Scientist: The target is a bacterial HigA family addiction module antidote protein, with this sequence: MLPKHREPSHPGEILQDILEGAEITQQEAADRMGMPFQRVNSIVRRRRGVTADTALLLSALTKTTPEFWLNVQSTWDLWHALRARGGKVPRIRAIA

The starting antibody Fv, numbered sequentially along each chain, is: VH: EVQLVESGGGLVKPGGSLKLSCAASGFTLSSYWNSWVRQSPEKRLEWVAEVNEDGSETYYPDTLTGRFTISRDNAKNTLYLEMTSLRSEDTAMYYCASHKGRRNYWGQGTLVTVSA VL: DIVMTQSPSSLAVSVGEKVTMSCRSSQSSYLGVPVITELAWFQQKPGQSPKMLIYWIYFRASGVPDRFTGSGSGTDFTLTISSVQAEDLAVYYCKQFNDLHTFGGGTKLEIK

Predicted structure:
């Protein structure tokens, strides 16, 4: 689903909030997930998105589903792609 | 410590205007998304306006058709809702709210009554 | 527009019982039925303003007891209270904010 008005939450915003609420550092989260600190930090700072492998790790860490993290990422990506096109979908002759 | 206090509600005739205020203390409004939500006499909740953290974007439901304007004064740490062309269906308790992740603050509300 | 439908509209339970209530989204969209990720649950006790219990489907807001859990995905979501307490008497609302903001109609929880 494309949000039409509001910029959606980046997975990094969600991860940052969860870690702060649980009082877990990014280093500890990285250690638990077997992931470099720099990767966790890049996600939190919204410089890196969530891939399927990362979604599996985040879902295990946070007791959520991988689909949740992938849906958050997809919603972010589609919103920005649509915004870059001025809110207009591409005009292409569809296959019948 | 954290508090949102709405004011400016009251009785107004149809077609009238009213400006609500929401004073925040214990936190900075511009670090949060700020919104107004109203609750009808039938207890239905309806979002009516929001502004993002840096104030660059505001959003409204289509049903309000430009009658409501949200604004924020960062120096006074105060959120506003300007309402025009008021109708009886705008009668409600108006709450301000602030939201960022796990944190969500609500005021106690200010009552707006639109009646002839 | 995304419509949020809650069920049941009301229920009554005894202290200590488990309660579940549901919230479902519906709309037609360019890409099909909407997938909701920005979903919150609110509690409103008599005479009080709403209070957020759950945000992003799963996560308890600050200070919310662990007897409250959120679950679901896609378009179908559940709030569960594992062992109801007398102070849980309230109306419970879900809200989506993936596209504008839309509240459900509420579920009134009564204590027998």
């Amino acid at each position: 689903m494309l949000p039409k008005h509001r910029e959606p939450s980046h997975p990094g915003e969600i991860l940052q909030d969860i870690l702060e609420g649980a009082e877990i550092t990014q280093q500890e989260a990285a250690d638990r997930m077997g992931m470099p600190f720099q990767r966790v930090n890049s996600i939190v700072r919204r410089r890196r998105g969530v891939t399927a492998d990362t979604a599996l790790l985040l879902s295990a860490l946070t007791k959520t589903t991988p689909e949740f993290w992938l849906n958050v990422q997809s919603t972010w990506d589609l919103w920005h792609a649509l915004r870059a096109r001025g809110g207009k979908v591409p005009r292409i002759r569809a296959i019948a | 410590e954290v508090q949102l206090v709405e004011s400016g509600g009251g009785l107004v005739k149809p077609g009238g205007s009213l400006k609500l205020s929401c004073a925040a203390s214990g936190f900075t409004l511009s670090s949060y998304w700020n919104s107004w939500v109203r609750q009808s006499p039938e207890k239905r909740l309806e979002w009516v306006a929001e502004v993002n953290e840096d104030g660059s974007e505001t959003y409204y439901p289509d049903t309000l058709t430009g009658r409501f304007t949200i604004s924020r004064d960062n120096a006074k740490n105060t959120l506003y809702l300007e309402m025009t062309s008021l109708r009886s269906e705008d009668t409600a308790m108006y709450y301000c709210a602030s939201h960022k992740g796990r944190r969500n603050y609500w005021g106690q509300g200010t009552l707006v009554t639109v009646s002839a | 527009d995304i419509v949020m439908t809650q069920s049941p509209s009301s229920l009554a339970v005894s202290v200590g019982e488990k309660v579940t209530m549901s919230c479902r989204s519906s709309q037609s969209s360019y890409l099909g039925v909407p997938v909701i990720t920005e979903l919150a649950w609110f509690q409103q006790k008599p005479g009080q303003s709403p209070k957020m219990l759950i945000y992003w489907i799963y996560f308890r807001a600050s200070g919310v007891p662990d007897r409250f859990t959120g679950s679901g995905s896609g378009t179908d979501f559940t709030l569960t209270i594992s062992s109801v307490q007398a102070e849980d008497l309230a109306v419970y609302y879900c809200k989506q904010f993936n596209d504008l903001h839309t509240f459900g109609g509420g579920t009134k929880l009564e204590i027998k």

Colleague: Every structure and effect here comes from computational prediction, and none has been confirmed by experiment.

Scientist: What does light W56Y, in CDR-L2, do?

Colleague: It scores above the starting design and becomes the template, our running best. Light Trp56 lies against target Glu13, Ile14, Asp17 and Phe68. Tyrosine keeps Ile14 and Asp17 and adds a hydrogen bond to that aspartate, while light Thr37 picks up Phe68. Heavy Arg102 loses its hold on target Asp17, so a ring that also donates this hydrogen bond seems worth the trade.

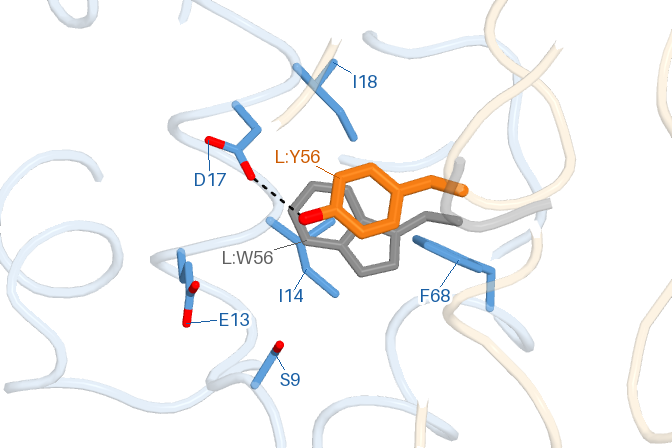
Light W56Y near target Ile14, Asp17 and Phe68, with the old side chain gray, the new one orange and target residues blue. Throughout, dashed lines are the polar contacts of just the one model drawn; the text counts only contacts that most of the models share.

Scientist: And light F97I, in CDR-L3?

Colleague: The variant scores level with the template, which stays. Light Phe97 only grazes target Arg6. Isoleucine makes a hydrogen bond to it, but through the backbone, so neither side chain appears to contribute much.

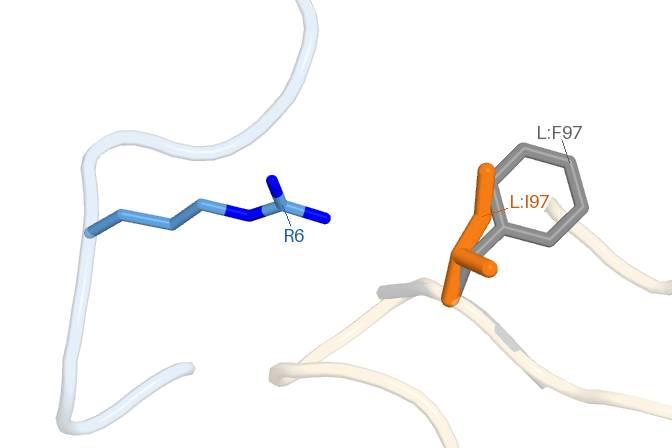
Light F97I beside target Arg6.

Scientist: How does heavy R103K fare in CDR-H3?

Colleague: It is predicted to be harmless, though no help, and isn't kept. Heavy Arg103 forms a salt bridge with target Glu20, whereas lysine finds no steady partner despite its matching charge. Heavy Trp33 also leaves target Arg6. Apparently both contacts can be spared.

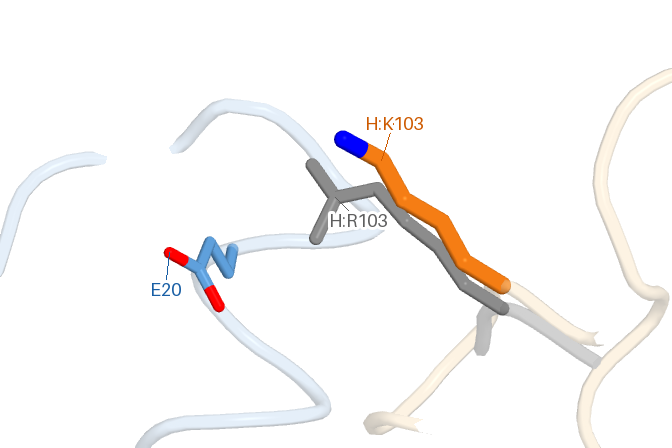
Heavy R103K near target Glu20.

Scientist: What about light T37V, in CDR-L1?

Colleague: It makes no real difference, so threonine stays. Light Thr37 touches target Phe68, Asn71 and Val72. Valine, similar in shape but without the hydroxyl, keeps the two hydrophobic partners, which suggests the hydroxyl matters little.

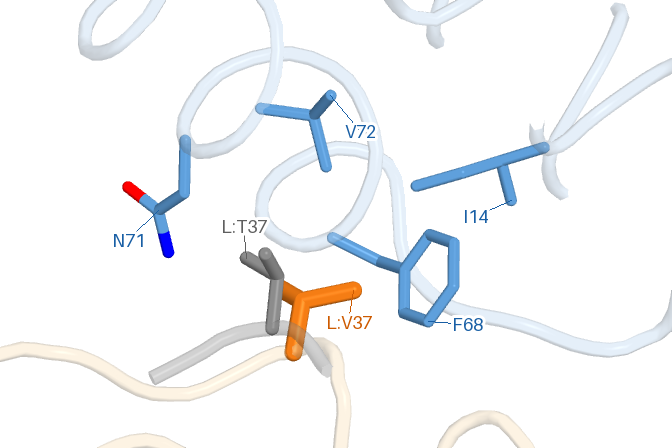
Light T37V with target Phe68, Asn71 and Val72.

Scientist: Suppose we combine heavy R102P + light I36P, in CDR-H3 and CDR-L1.

Colleague: The pair is predicted to be helpful, and both enter the template. Heavy Arg102 touches only target Gly21, hydrogen bonding to its backbone, whereas proline rests across Asp17, Glu20 and Gly21 on that helix. Light position 36 has no steady contact either way. Light Val35 and Thr37 release target Asn71, and heavy Trp33 releases target Arg6. Proline restricts the backbone and might steady either loop, but neither replacement can be credited alone.

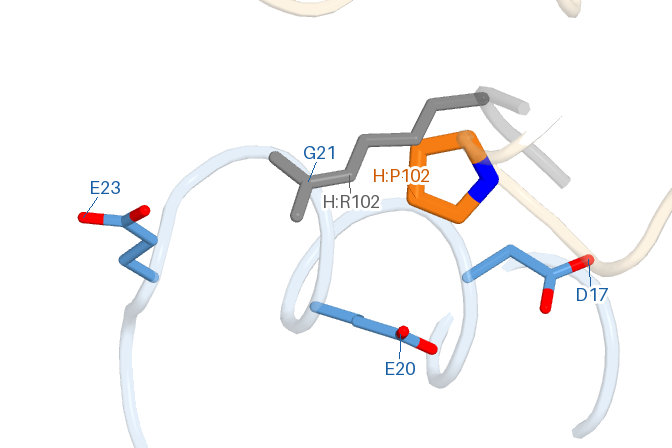
Heavy R102P against target Asp17, Glu20 and Gly21.

Scientist: What happens with light I57W, in CDR-L2?

Colleague: That scores below the template and is dropped. Both side chains touch target Phe68, but with tryptophan present, neighboring light Tyr58 leaves target Thr64 and Phe68 for Lys63. The larger ring probably crowds its neighbor off a useful patch.

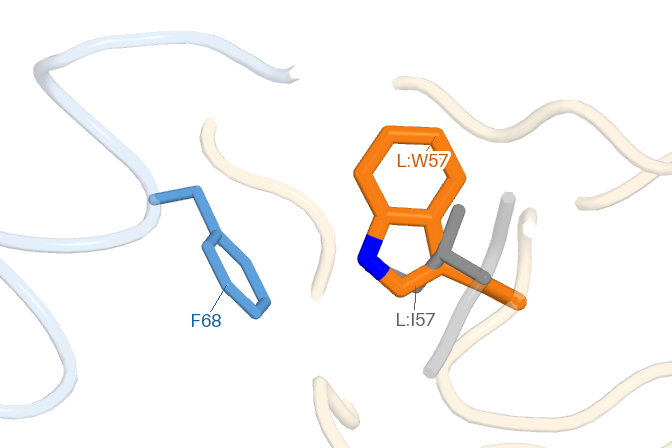
Light I57W beside target Phe68.

Scientist: And light Y55K, in the framework just before that loop?

Colleague: The replacement is predicted to be harmful, so tyrosine remains. Light Tyr55 just brushes target Asp17, Ile18 and Gly21, and lysine makes a salt bridge to Asp17. Light Gln27 and Tyr30 also gain contacts, with target Met1, Leu2 and Leu78, while light Thr37 loses target Phe68. These changes don't clearly explain the drop, though burying a charge can cost more than its salt bridge repays.

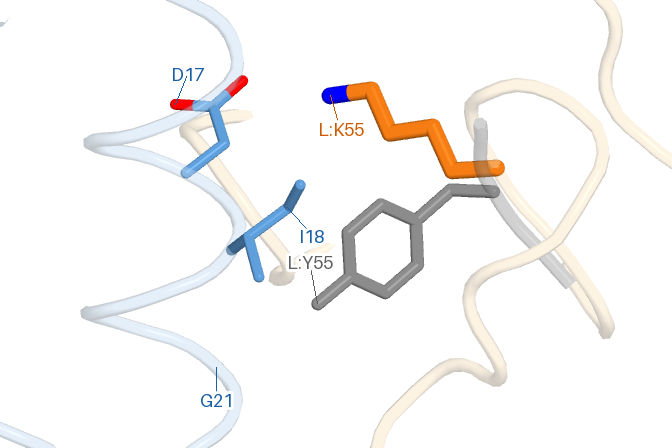
Light Y55K near target Asp17, Ile18 and Gly21.

Scientist: Where does heavy R103H land?

Colleague: About even with the template, which is unchanged. Histidine turns the salt bridge with target Glu20 into a hydrogen bond. Meanwhile target Arg6 switches its salt bridge from heavy Glu50 to light Glu38, so both target residues still have partners.

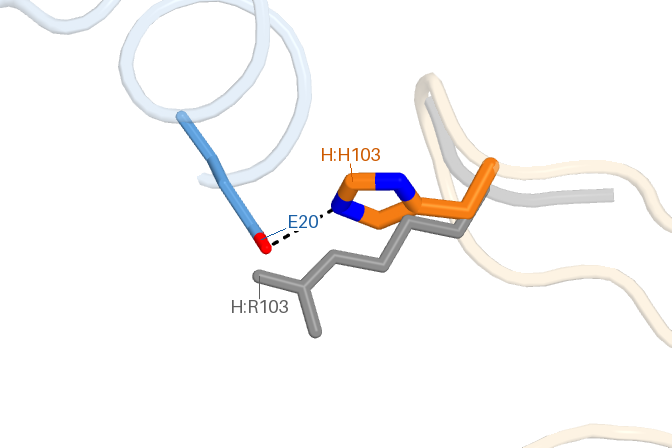
Heavy R103H beside target Glu20.

Scientist: What does light V35I do in CDR-L1?

Colleague: Its predicted effect is neutral, and valine stays. Light Val35 hardly reaches target Asn71, and isoleucine has no lasting contact, so the extra carbon seems to have nothing to fill.

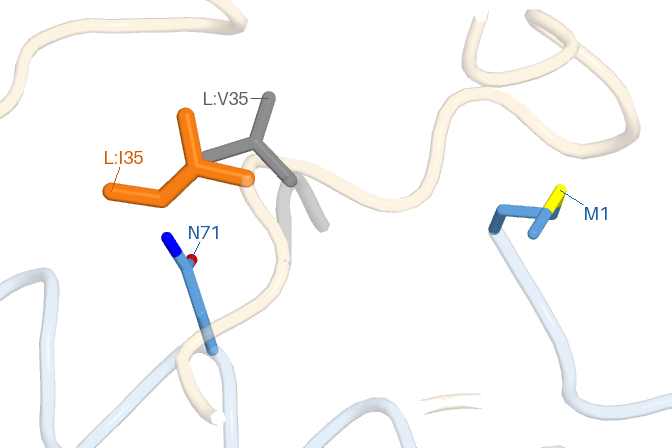
Light V35I with target Met1 and Asn71.

Scientist: And light H101N, in CDR-L3?

Colleague: This variant scores much like the template and isn't adopted. Light His101 skims target Arg6 and asparagine makes no steady contact, so there is probably little to lose here.

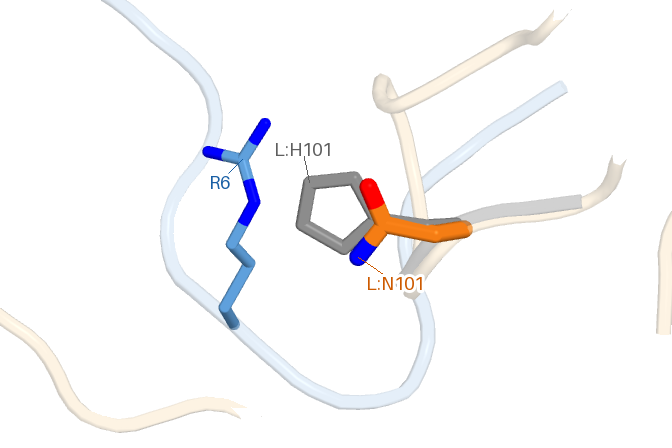
Light H101N near target Arg6.

Scientist: What comes of heavy P102R + light T37Y?

Colleague: Together they tie with the template, and neither is kept. Tyrosine extends light position 37 from target Phe68 and Val72 to Ile14, Asn71 and Thr75, and heavy Trp33 regains target Arg6. But heavy Arg102 keeps only Gly21 of proline's three target partners. Heavy Arg103 also loses its bridge to target Glu20, and heavy Asp62 and light Asp99 each lose a hydrogen bond to target His5. Gains and losses may cancel.

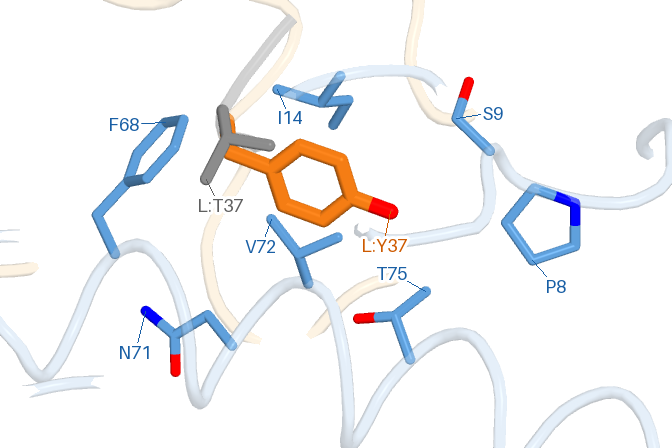
Light T37Y among target Ile14, Phe68, Asn71, Val72 and Thr75.

Scientist: How about light Q27R, in CDR-L1?

Colleague: It is predicted to be harmless, without any gain, so glutamine stays. Light Gln27 touches target Met1 and arginine settles on nothing, which suggests that contact is dispensable.

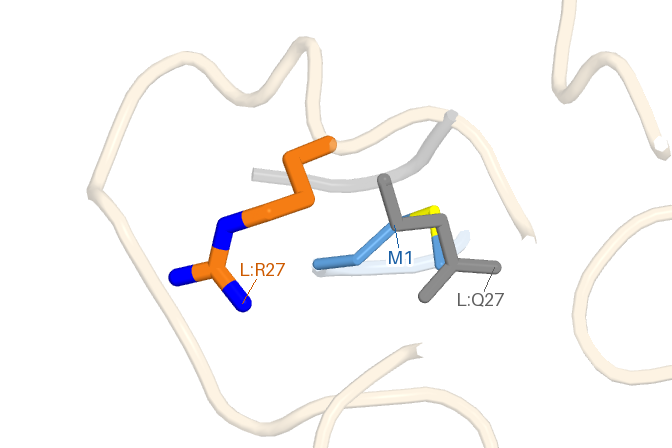
Light Q27R near target Met1.

Scientist: What if we take heavy R103S?

Colleague: It scores on a par with the template, which we retain. Serine gives up the salt bridge and has no steady target contact. With lysine and histidine also neutral here, pairing with target Glu20 looks optional, perhaps because water solvates these charges about as well.

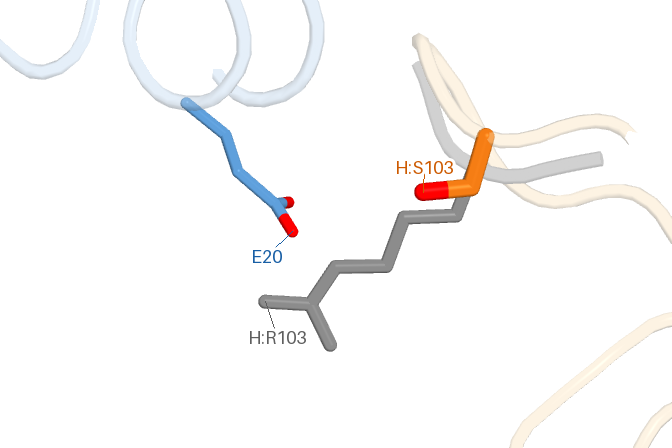
Heavy R103S near target Glu20.

Scientist: And heavy G101Y + light Q27W, in CDR-H3 and CDR-L1?

Colleague: The result is essentially unchanged, and neither carries forward. Heavy Tyr101 leans on target Asp17, which glycine scarcely reaches. Light Trp27 extends from target Met1 to Leu2 and Pro3, and light Ser28 gains a backbone hydrogen bond with Met1, while light Phe97 loses one to target Arg6. The contacts don't explain why the added coverage brings no benefit.

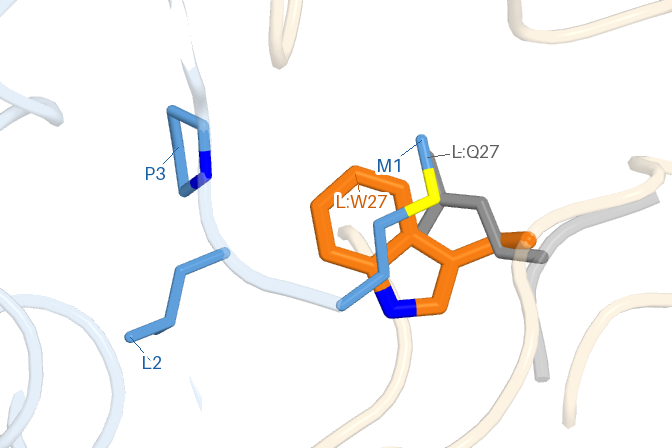
Light Q27W with target Met1, Leu2 and Pro3.

Scientist: What is the prediction for light Y56K?

Colleague: It scores far below the template, so tyrosine stays. Lysine still touches target Ile14 but loses both the packing and the hydrogen bond with Asp17, forming no salt bridge despite the opposite charge. Heavy Pro102 leaves target Glu20 and Gly21, and heavy Asp62 loses target His5, though heavy Trp33 gains target Arg6. Since tryptophan also serves here, if less well than tyrosine, this site appears to need an aromatic ring.

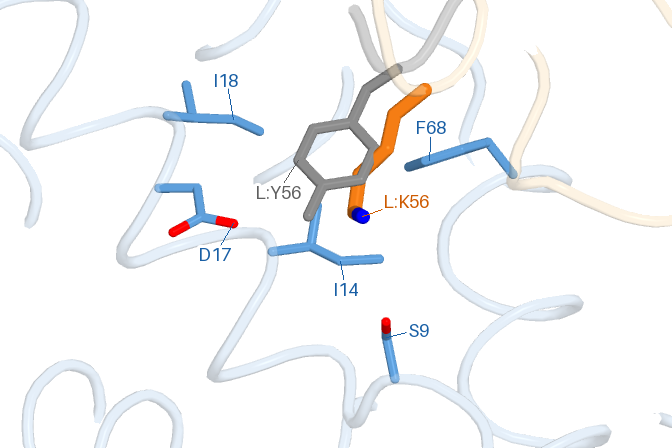
Light Y56K with target Ile14, Asp17 and Phe68.

Scientist: How does light N98F do, in CDR-L3?

Colleague: This one scores above the template and takes its place. Light Asn98 makes only glancing contact with target Pro3. Phenylalanine nestles against Met1, Leu2 and Pro3 in the target's N-terminal loop and also reaches its helical Thr75. The ring probably helps by burying nonpolar surface between that loop and the helix.

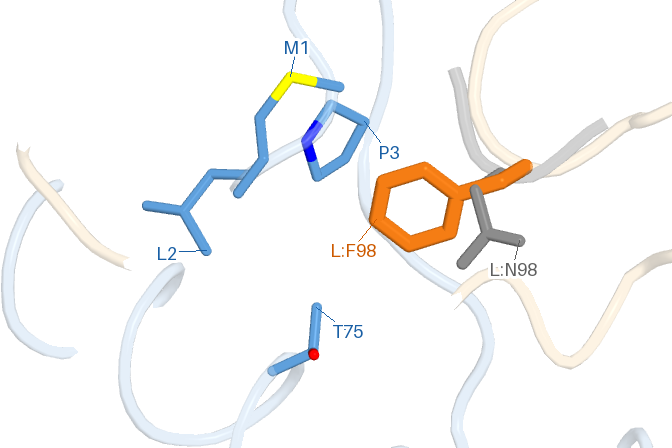
Light N98F among target Met1, Leu2, Pro3 and Thr75.

Scientist: And light F59I + D99H, in CDR-L2 and CDR-L3?

Colleague: The combination is predicted to be harmful and is set aside. Light Phe59 spans target Ile18, Thr62 and Thr64, while isoleucine keeps only Ile18. Light Asp99 lies along target Pro3 and Lys4 and hydrogen bonds to the backbone of Lys4 and His5, as well as the His5 side chain; histidine touches only Met1. Heavy Glu50 loses its bridge to target Arg6, heavy Asp62 its bond to target His5, and light Ile2 its contact with target Met1. New contacts from heavy Tyr59 and light Tyr30 apparently don't compensate. Either replacement, or both, could be responsible.

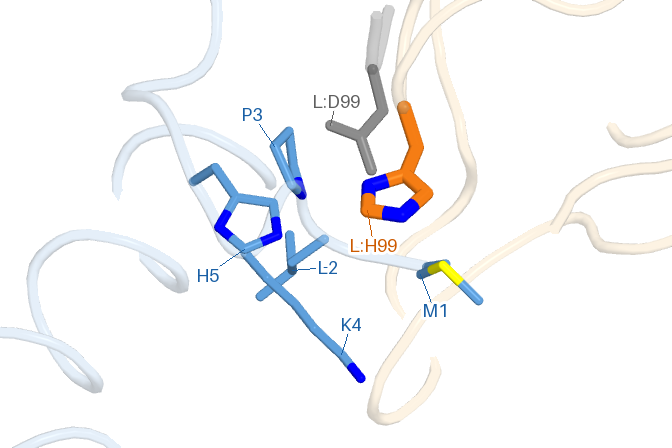
Light D99H along target Met1 to His5.

Scientist: Which design is best overall?

Colleague: The one carrying light W56Y + I36P + N98F and heavy R102P. It scores far above the start, and its interface is predicted with confidence. Its sequence is: VH: EVQLVESGGGLVKPGGSLKLSCAASGFTLSSYWNSWVRQSPEKRLEWVAEVNEDGSETYYPDTLTGRFTISRDNAKNTLYLEMTSLRSEDTAMYYCASHKGPRNYWGQGTLVTVSA VL: DIVMTQSPSSLAVSVGEKVTMSCRSSQSSYLGVPVPTELAWFQQKPGQSPKMLIYYIYFRASGVPDRFTGSGSGTDFTLTISSVQAEDLAVYYCKQFFDLHTFGGGTKLEIK

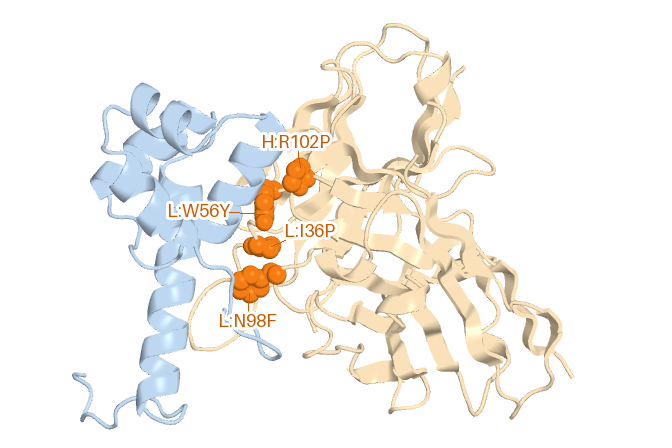
The whole final complex, with the target pale blue, the binder pale orange and side chains that differ from the start as orange spheres.

Scientist: So what does this target want from a binder?

Colleague: The predictions favor covering two areas. On the target's helical face around Ile14, Asp17 and Phe68, they favor an aromatic ring with a hydrogen bond donor at light 56, supported by compact light Ile57 and aromatic light Tyr58 and Phe59. Heavy Pro102 covers target Asp17, Glu20 and Gly21, though its benefit is seen only together with light Pro36.

At the target's N-terminal loop, they favor a hydrophobic ring at light 98, reaching across to target Thr75. The best design also keeps polar partners there: light Asp99 for target Lys4 and His5, heavy Asp62 for target His5, and heavy Glu50 for target Arg6.

They argue against lysine at light 55 or 56, however inviting target Asp17 looks, against tryptophan at light 57, and against light F59I + D99H together. Heavy 103 and light 27, 35, 37, 97 and 101 tolerate the replacements tried, and extra contacts alone don't guarantee stronger predicted binding.